# Design review: a helical minibinder for a pentapeptide repeat protein

The target was a pentapeptide repeat-containing protein from Mamiellaceae, or possibly a single domain of it.

Target sequence: MVAGALTLTSCGPAAAEAGQKPPPVIDMPGGCTLEALDLFKDTRAKFSLEVGTGALPEAVLDLGGCDYSGQDLSGKILSGVIATGANFSNATLVGAEMSRAKGQDAIFTGADMRSVNAYEVNFGGSDLTNVDFDNAILTNARFGKGKGGEWAKLGGANWEGALLSSSDAQRVCENPTVDDYGKAILGCK

Starting binder sequence: NPKKEKIKKQMKNVMKRMMKIMEKIQKVMDGDDDEDPELKKFQAKFLMNILMDYMNIFMILLQKMQD

The two are predicted to dock like this:
């Protein structure tokens, strides 16, 4: 699904479509604290029980507007979160679990993302300038355009040791912001 | 064969991370009896989804070893 994703018509390609609803989205109820991200604190489950009377046992956390710049998020479990527009500049995300997160237009400038699990993360339009992806899992991750049509910024990113298929790497190579060292590591033309 | 050796290393890393997720699931299931059963279900399901993501990554790597 290209552009903007789901045409916003009532018969969107959310596909399996007819009758299936996305999980509810929950804003950060205690603000943008690191404690609110902890899976093993009962914040998410408790919030779901209190709001939905148990009818919504699973919810998607929305980090939009949150500023985690410079903070230590090592090993945090962020899988499936909406991180659109969130600020992770210079944060430490070493070993974090982020699979299937929506990272469009997020700010990761200078972040330490070594060994991150970014399986199927959408980084479209994000700022990944000077990010360290050493040993990161980037399988099926996307580095294309964000909601405003701007390419993800990849200058200075370290791809050494990143887990990318040949087709993943070629998709990254289509991004015009990859620098010369990135092109060499990814096998760009 | 250097390509296949790289894939083998990546598969080992994925398996190691899968094992860590399985350990977390076990900790949730062995948790204190005083904990809310609905919270345990949520935590286990959330971790199982992450495990499924790792299984998908592993299957992709396995397919590349077999081409």
């Amino acid at each position: 699904m290209v552009a903007g994703a789901l045409t916003l018509t009532s018969c969107g390609p959310a596909a399996a479509e007819a009758g299936q609803k996305p999980p509810p989205v929950i804003d950060m109820p205690g603000g943008c604290t690191l404690e609110a991200l902890d899976l093993f604190k009962d914040t998410r489950a408790k919030f779901s029980l209190e709001v939905g009377t148990g009818a919504l046992p699973e919810a998607v956390l929305d980090l939009g507007g949150c500023d985690y710049s410079g903070q230590d998020l090592s090993g945090k479990i962020l899988s499936g979160v909406i991180a659109t527009g969130a600020n992770f500049s210079n944060a430490t995300l070493v070993g974090a679990e982020m699979s299937r997160a929506k990272g469009q237009d997020a700010i990761f400038t200078g972040a330490d993302m070594r060994s991150v699990n970014a399986y199927e993360v959408n980084f479209g339009g994000s700022d990944l300038t000077n990010v360290d992806f050493d040993n990161a899992i980037l399988t099926n991750a996307r580095f294309g355009k964000g909601k405003g049509g701007e390419w993800a910024k990849l200058g200075g990113a370290n791809w050494e040791g990143a887990l990318l298929s040949s087709s993943d790497a070629q998709r990254v190579c289509e991004n015009p912001t990859v620098d010369d060292y990135g092109k060499a590591i990814l096998g760009c033309k | 064969n250097p390509k296949k050796e790289k894939i083998k290393k990546q598969m080992k890393n994925v398996m190691k991370r899968m094992m860590k997720i399985m350990e977390k699931i076990q900790k949730v299931m062995d948790g204190d009896d005083d904990e809310d059963p609905e919270l345990k279900k949520f935590q286990a399901k959330f971790l199982m989804n992450i495990l499924m993501d790792y299984m998908n990554i592993f299957m992709i790597l396995l397919q590349k070893m077999q081409d």

The 67-residue binder lay across the target with two helices. At one end of the site, the target's helical residues L39 and F40 met binder V28, Q43, F46 and L47. The middle was a polar stretch of target loops, where binder R17 formed a salt bridge with E97, binder Y54 hydrogen bonded to E97 and N117, and binder D53 engaged S99 and R100. Beside them, binder I50 rested on target S79. Toward the other end, binder I57 lay against target Y119 and I137, while binder Q10 and L61 touched target L163.

All structures and effects described here were computed from models of the complex and its interface, and none was measured. Each trial made one mutation in the template, meaning the best design up to that point, and was judged against it. Mutations always refer to the binder.

## The middle of the site and its outer edge

In trial 1, binding with I21A was predicted to worsen. Binder I21, in the first helix, had only grazed target E97, yet the alanine variant could not be placed on the target with confidence. So light a contact did not explain the loss. The isoleucine may have supported neighboring binder side chains or filled space between the helices, which a lone methyl group could not do.

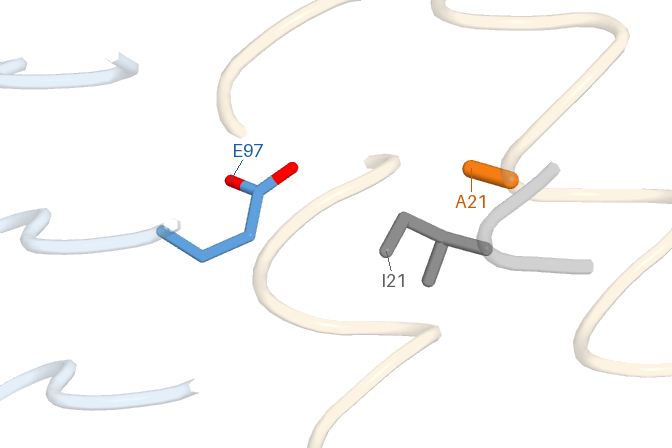
I21A beside target E97, with the old side chain in gray, the new one in orange and the target's residues in blue. These views use one predicted model apiece and draw its polar contacts as dashes; a bond that most other predictions lack is treated as absent in the text.

In trial 2, I50M likely made the binder looser than the template, according to the prediction. Binder I50, in the second helix, had rested against target S79, and the methionine variant yielded no reliable model of the complex. Both residues are hydrophobic, but isoleucine is compact and branched, whereas methionine is longer and more flexible. The result suggested that shape mattered here as well as nonpolar character.

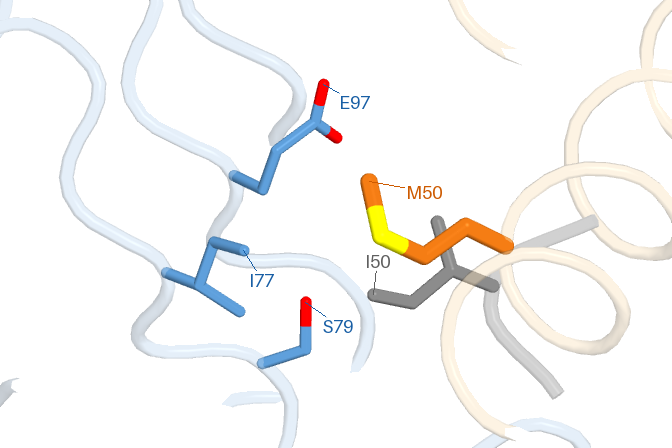
I50M with target I77, S79 and E97.

In trial 3, modelled engagement of the target by the L39F variant stayed about the same. Binder L39, in the second helix, had lain against target D42 and A45. The phenylalanine only brushed the target's own L39 and S48, and binder F42 lost its contact with target A45. The larger ring apparently found no pocket to fill at this edge of the site, and the starting design remained the template.

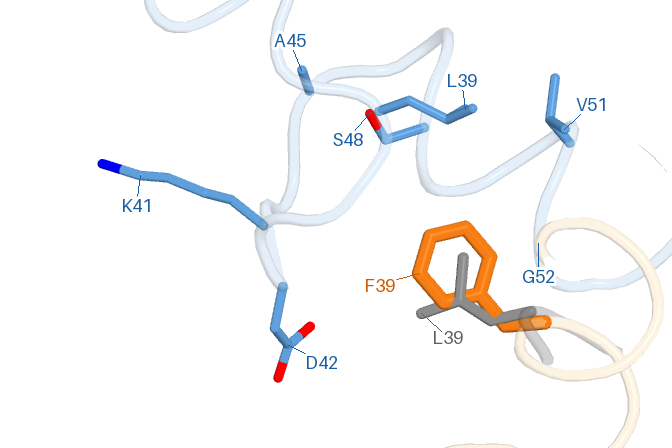
L39F near target L39, D42, A45 and S48.

In trial 4, Y54H was predicted to be a weaker binder of the target than the template. Binder Y54, in the second helix, had both pressed against and hydrogen bonded to target E97 and N117. With histidine, the binder's position on the target became uncertain. Histidine can also form hydrogen bonds, but its ring is smaller and more polar, and it probably could not cover the same surface.

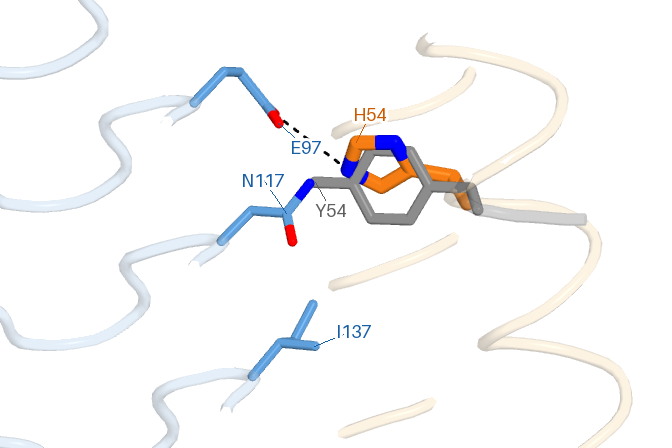
Y54H with target E97, N117 and I137.

In trial 5, R17F lowered predicted binding sharply. From the first helix, binder R17 had formed a salt bridge with target E97, donated a hydrogen bond to the backbone of S115 and lain along I137. No dependable bound arrangement emerged for the variant. Phenylalanine offers neither a charge nor a side-chain hydrogen bond donor, so it would likely have left an acidic side chain and a backbone oxygen without their partner.

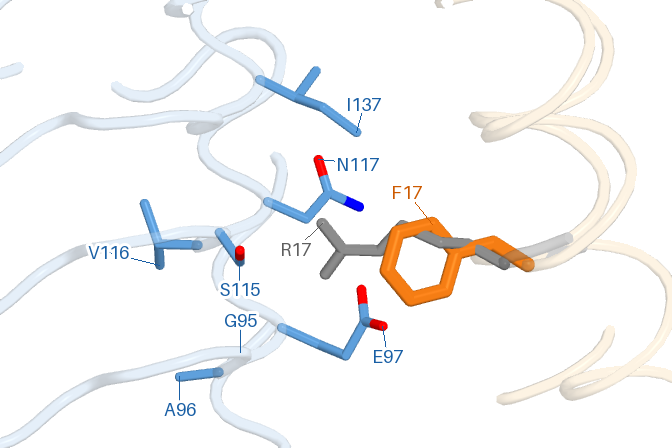
R17F, with the variant laid onto the template's pose, near target E97, S115 and I137.

## The target's L39 and F40 patch and nearby S79

For Q43I, in trial 6, the predicted outcome was a gain of affinity. Binder Q43, in the second helix, had hydrogen bonded to the backbone of target L39 and touched F40. Isoleucine gave up that bond and nestled against both residues, which suggested that this greasy patch was better served by nonpolar contact than by an amide.

Elsewhere, binder E35 reached target F40, and binder R17 gained contact with target S115 and a hydrogen bond to the N135 backbone. Binder K45 lost its salt bridge with target E58, and binder L39 left target D42. Q43I was carried forward in the new template.

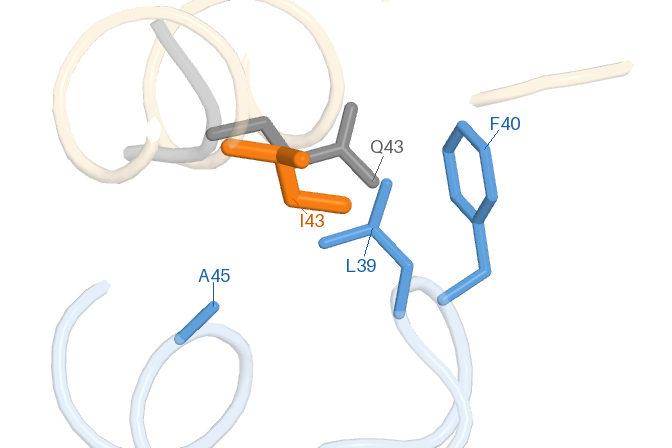
Q43I with target L39, F40 and A45.

In trial 7, binding with I50M, now on the Q43I template, was predicted to worsen. This time the complex could be modelled, and methionine touched the same target residues as isoleucine did: I77, S79 and E97. The differences lay elsewhere. Binder R17 gained a salt bridge with target E97 and binder F46 reached target S79, but R17 lost its contacts with target N135 and I137, and binder Q10 left target L163. The longer side chain may have disturbed how the first helix sat, although the local contacts alone gave no reason for the decline.

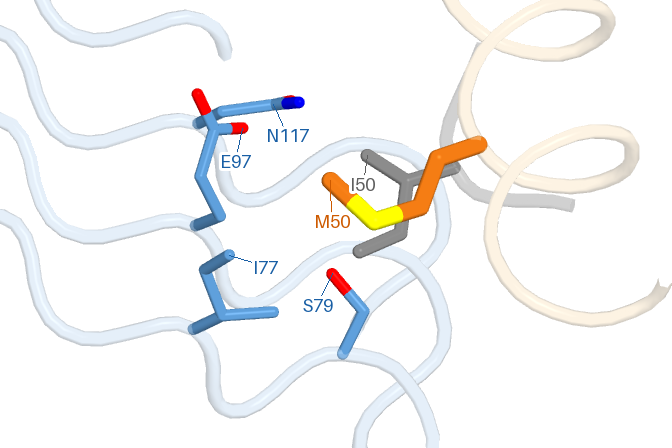
I50M on the Q43I template, with target I77, S79, E97 and N117.

In trial 8, L39E was expected to leave the binder looser than the template. In this background, binder L39 had touched target F40 and L49, and glutamate kept only the contact with L49. Losing F40 may have contributed. So may the new negative charge, which would suit neither the hydrophobic patch nor the acidic target D42 in the same region.

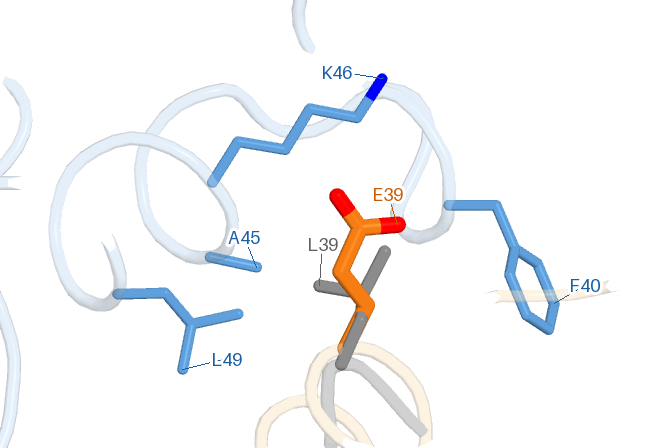
L39E near target F40, A45, K46 and L49.

## The loop around target L163

In trial 9, computed engagement of the target by the K64M variant intensified greatly. Binder K64, near the end of the second helix, had made only a glancing contact with target L164. Methionine settled against L163 and S165. It has much of lysine's reach without the charged tip, so it could plausibly cover the leucine without the cost of taking a charge out of water.

Binder N56 also came to touch target Y119, and binder L39 touched target A45. Binder R17 exchanged its packing on target S115 and its bond to N135 for a salt bridge with E97. The template became Q43I+K64M.

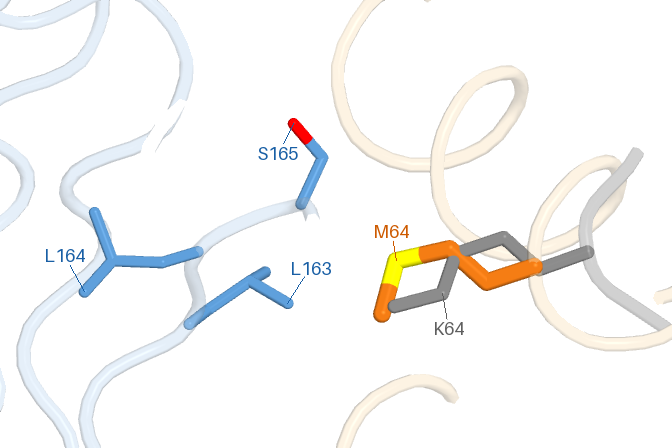
K64M with target L163, L164 and S165.

In trial 10, Q10H was modelled as a stronger binder of the target than the template. Binder Q10, in the first helix, had touched only target L163. Histidine kept that contact, added one with N135 and hydrogen bonded to the backbone of G161. A small ring bearing polar nitrogens seemed well matched to a spot that combined a leucine with exposed backbone.

The binder also shifted on the target. Binder K6 now touched target G161 and hydrogen bonded to the A162 backbone, and binder R17 gained a bond to the backbone of target A96. At the opposite end, binder L39 left target L49, and binder F42 left target S48 and E58. Some of the gain may therefore have come from the new seating. The template became Q10H+Q43I+K64M.

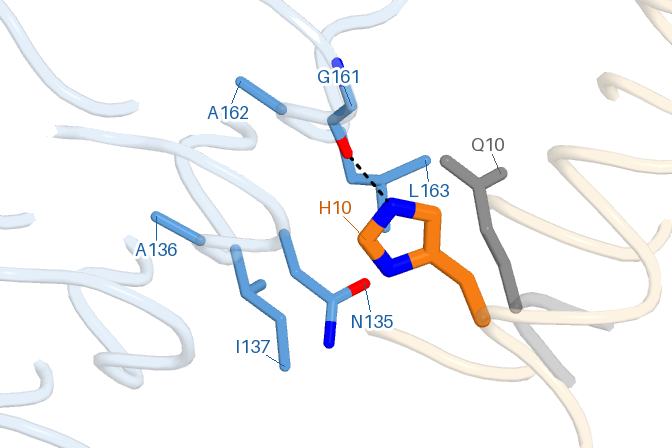
Q10H with target N135, G161, A162 and L163.

In trial 11, H10Y reduced predicted binding. Tyrosine hydrogen bonded to the backbones of target G161 and A162 and lay against G161 and L163, but it lacked histidine's contact with N135. Binder K6 lost its hold on target G161 and A162, while binder R17 lost a bond to the target G95 backbone and gained contact with I137. The extra hydrogen bond at position 10 evidently did not make up for what was given up around it.

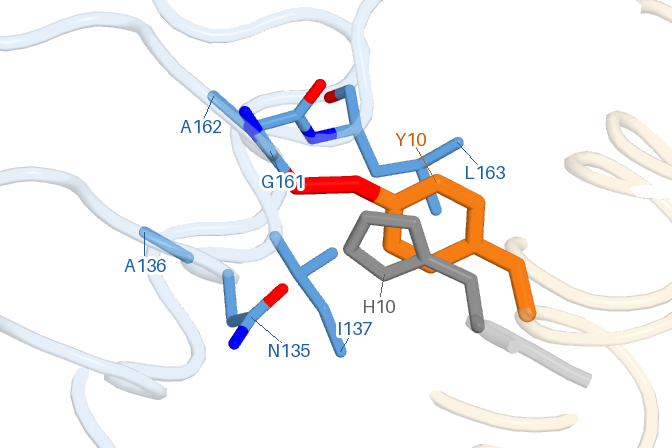
H10Y with target N135, G161, A162 and L163.

## Rings against the target's polar loops

For Y54F, in trial 12, the predicted outcome was essentially no change in affinity. Phenylalanine still pressed against target E97 and N117, although without a hydroxyl it could bond to neither. Binder F42 regained contact with target E58, and binder R17 no longer packed against target G95. Taken with Y54H, this implied that the six-membered ring mattered more than the hydrogen bonds. The template kept its tyrosine.

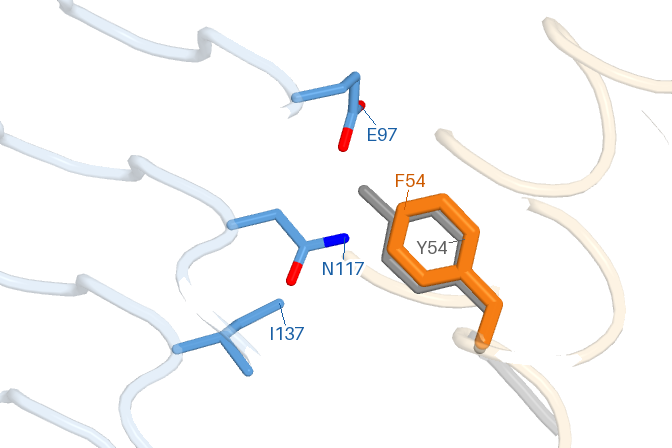
Y54F with target E97, N117 and I137.

In trial 13, binding with H10W was predicted to hold. Tryptophan lost histidine's hydrogen bond to target G161 but spread across N135, I137, A162 and L163. Binder N13 and R17 gained hydrogen bonds to target N135, and R17 also touched I137. As with tyrosine, the contacts of binder K6 and the bond from R17 to target G95 disappeared, so those losses alone could not explain the H10Y result. Histidine and tryptophan both touched N135, whereas glutamine and tyrosine did not, which hinted that this contact was useful. H10 stayed in the template.

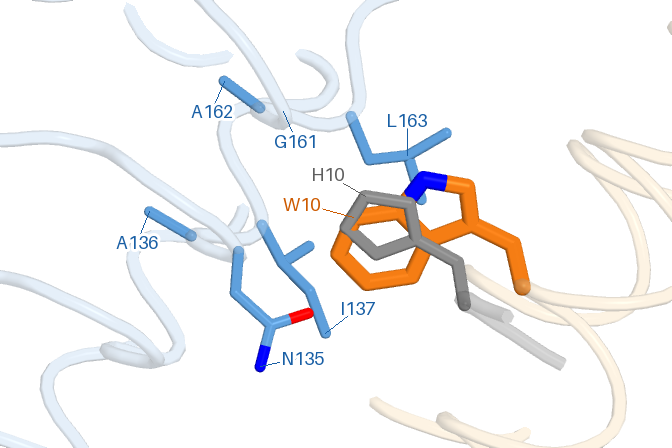
H10W with target N135, I137, A162 and L163.

In trial 14, I50H made the binder, by prediction, far looser than the template. Where binder I50 had rested on target S79, histidine hydrogen bonded to it and touched E97. Binder R17 lost its packing against target G95 and its bond to the A96 backbone. The polar ring may have been costly to bury and may have unsettled the arginine. Together with the methionine trials, this pointed to a space suited to a compact, branched hydrophobic residue.

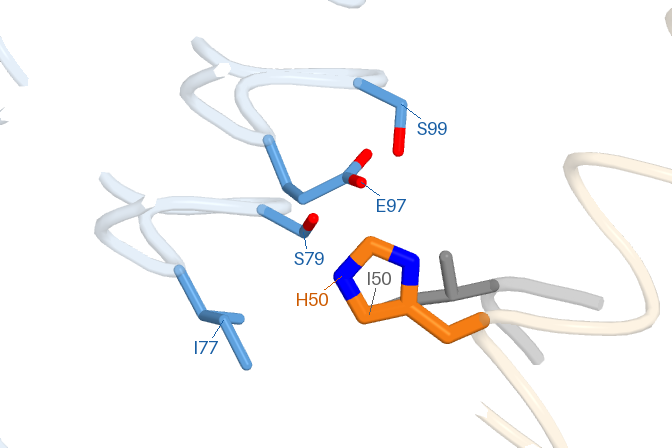
I50H with target I77, S79, E97 and S99.

## The margins of the second helix

In trial 15, predicted engagement of the target by the I60E variant persisted largely unchanged. Binder I60 had leaned on target T139, whereas glutamate just skimmed N140. That a charged residue could replace a hydrophobic one suggested a partly exposed position whose contact contributed little. The mutation was not carried forward.

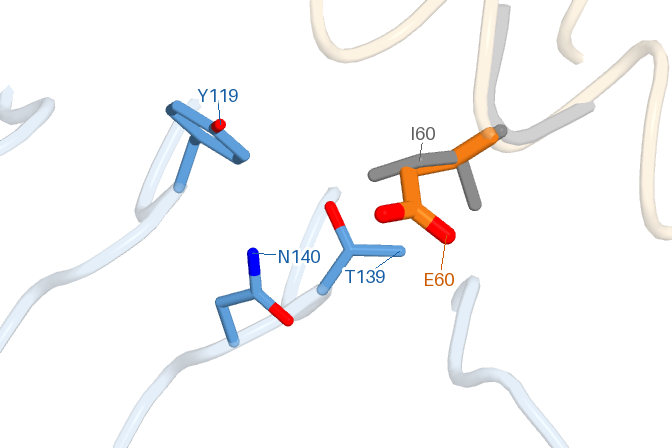
I60E near target Y119, T139 and N140.

In trial 16, L39R was computed to be about as effective a binder as the template. In this template, binder L39 had no consistent contact with the target. Arginine reached target D42, but despite their opposite charges the two touched without forming a salt bridge. Exposure to water may have limited the value of the contact, and leucine was retained.

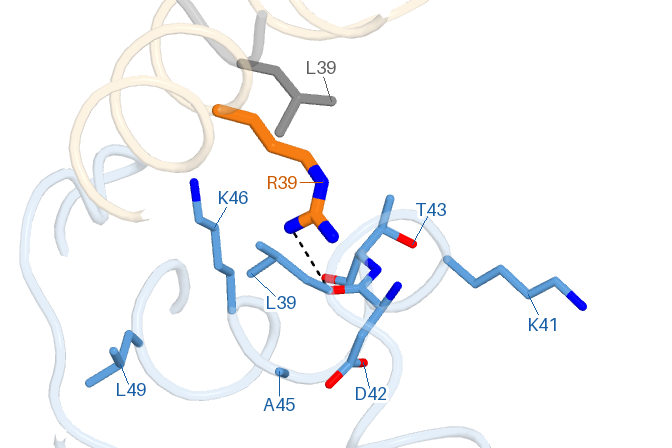
L39R near target K41, D42, A45 and K46.

In trial 17, L39G kept predicted binding steady. Glycine came only marginally into contact with target A45, where leucine had had no lasting partner. Removing the whole side chain thus cost nothing evident, even though glycine tends to destabilize helices. Only glutamate had been unfavorable at this position, and that was on an earlier template in which the leucine still touched target F40. The template was left as it was.

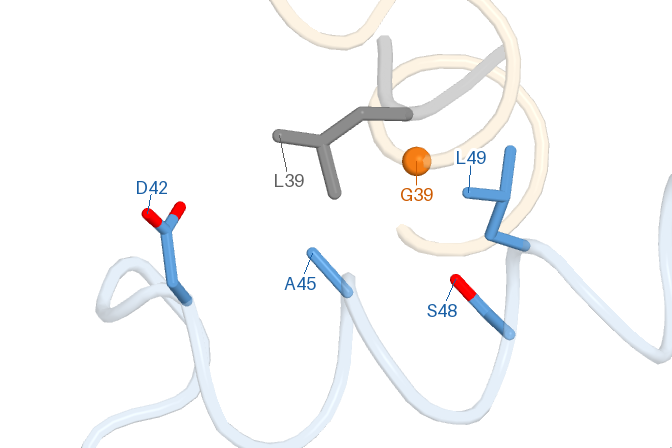
L39G near target D42, A45, S48 and L49.

For E38K, in trial 18, the predicted affinity was about unchanged. Neither glutamate nor lysine at this second-helix position made a persistent contact with the target. Binder K24 lost its contact with target I77, with no apparent penalty. The charge reversal probably took place too far from the target surface to matter, and it was not adopted.

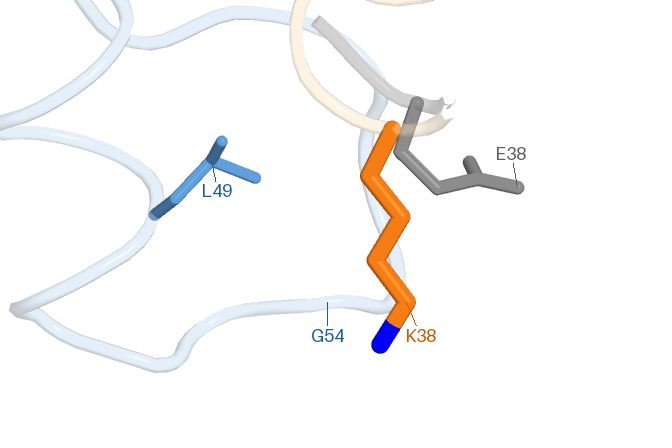
E38K with target L49 and G54.

## The resulting design

The best design was Q10H+Q43I+K64M. It was predicted to bind far better than the starting design, and its interface was modelled with confidence.

Final binder sequence: NPKKEKIKKHMKNVMKRMMKIMEKIQKVMDGDDDEDPELKKFIAKFLMNILMDYMNIFMILLQMMQD

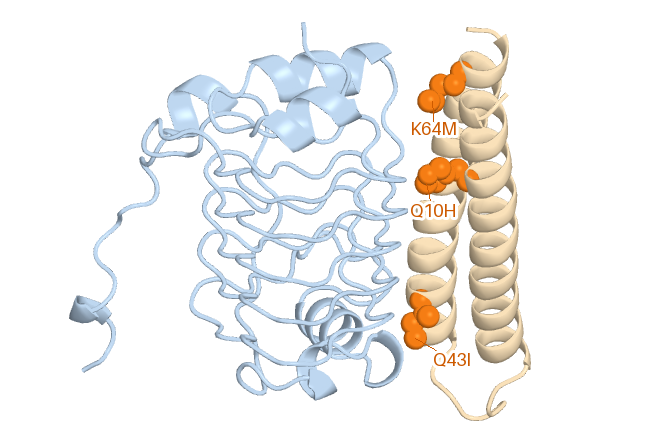
The whole final complex, with the target in pale blue, the binder in pale orange and the side chains that differ from the start as orange spheres.

## What the target asks of a binder

The predictions favored nonpolar cover at both ends of the site: isoleucine at binder position 43 against target F40, and methionine at 64 against target L163 and S165, which gave the largest single gain. Binder position 10 did best with histidine or tryptophan, each of which spanned target N135 and L163.

In the middle, the models favored arginine at binder position 17 for target E97 and the nearby backbone, isoleucine at 50 over target S79, and tyrosine or phenylalanine at 54 against target E97 and N117. Binder I21 appeared worth keeping despite its slight contact. Binder F46, L47, D53, I57 and L61 also lined the interface but were never varied, so their preferences remained unknown. Positions 38, 39 and 60 tolerated changes on the final template without any gain.

The predictions argued most strongly against phenylalanine at binder position 17 and histidine at 50. They also disfavored methionine at 50, histidine at 54, alanine at 21, tyrosine at 10 and, on the template where it was tried, glutamate at 39. At positions 10, 43, 50 and 54, the fit of the side chain was a better guide to predicted binding than the number of hydrogen bonds it made.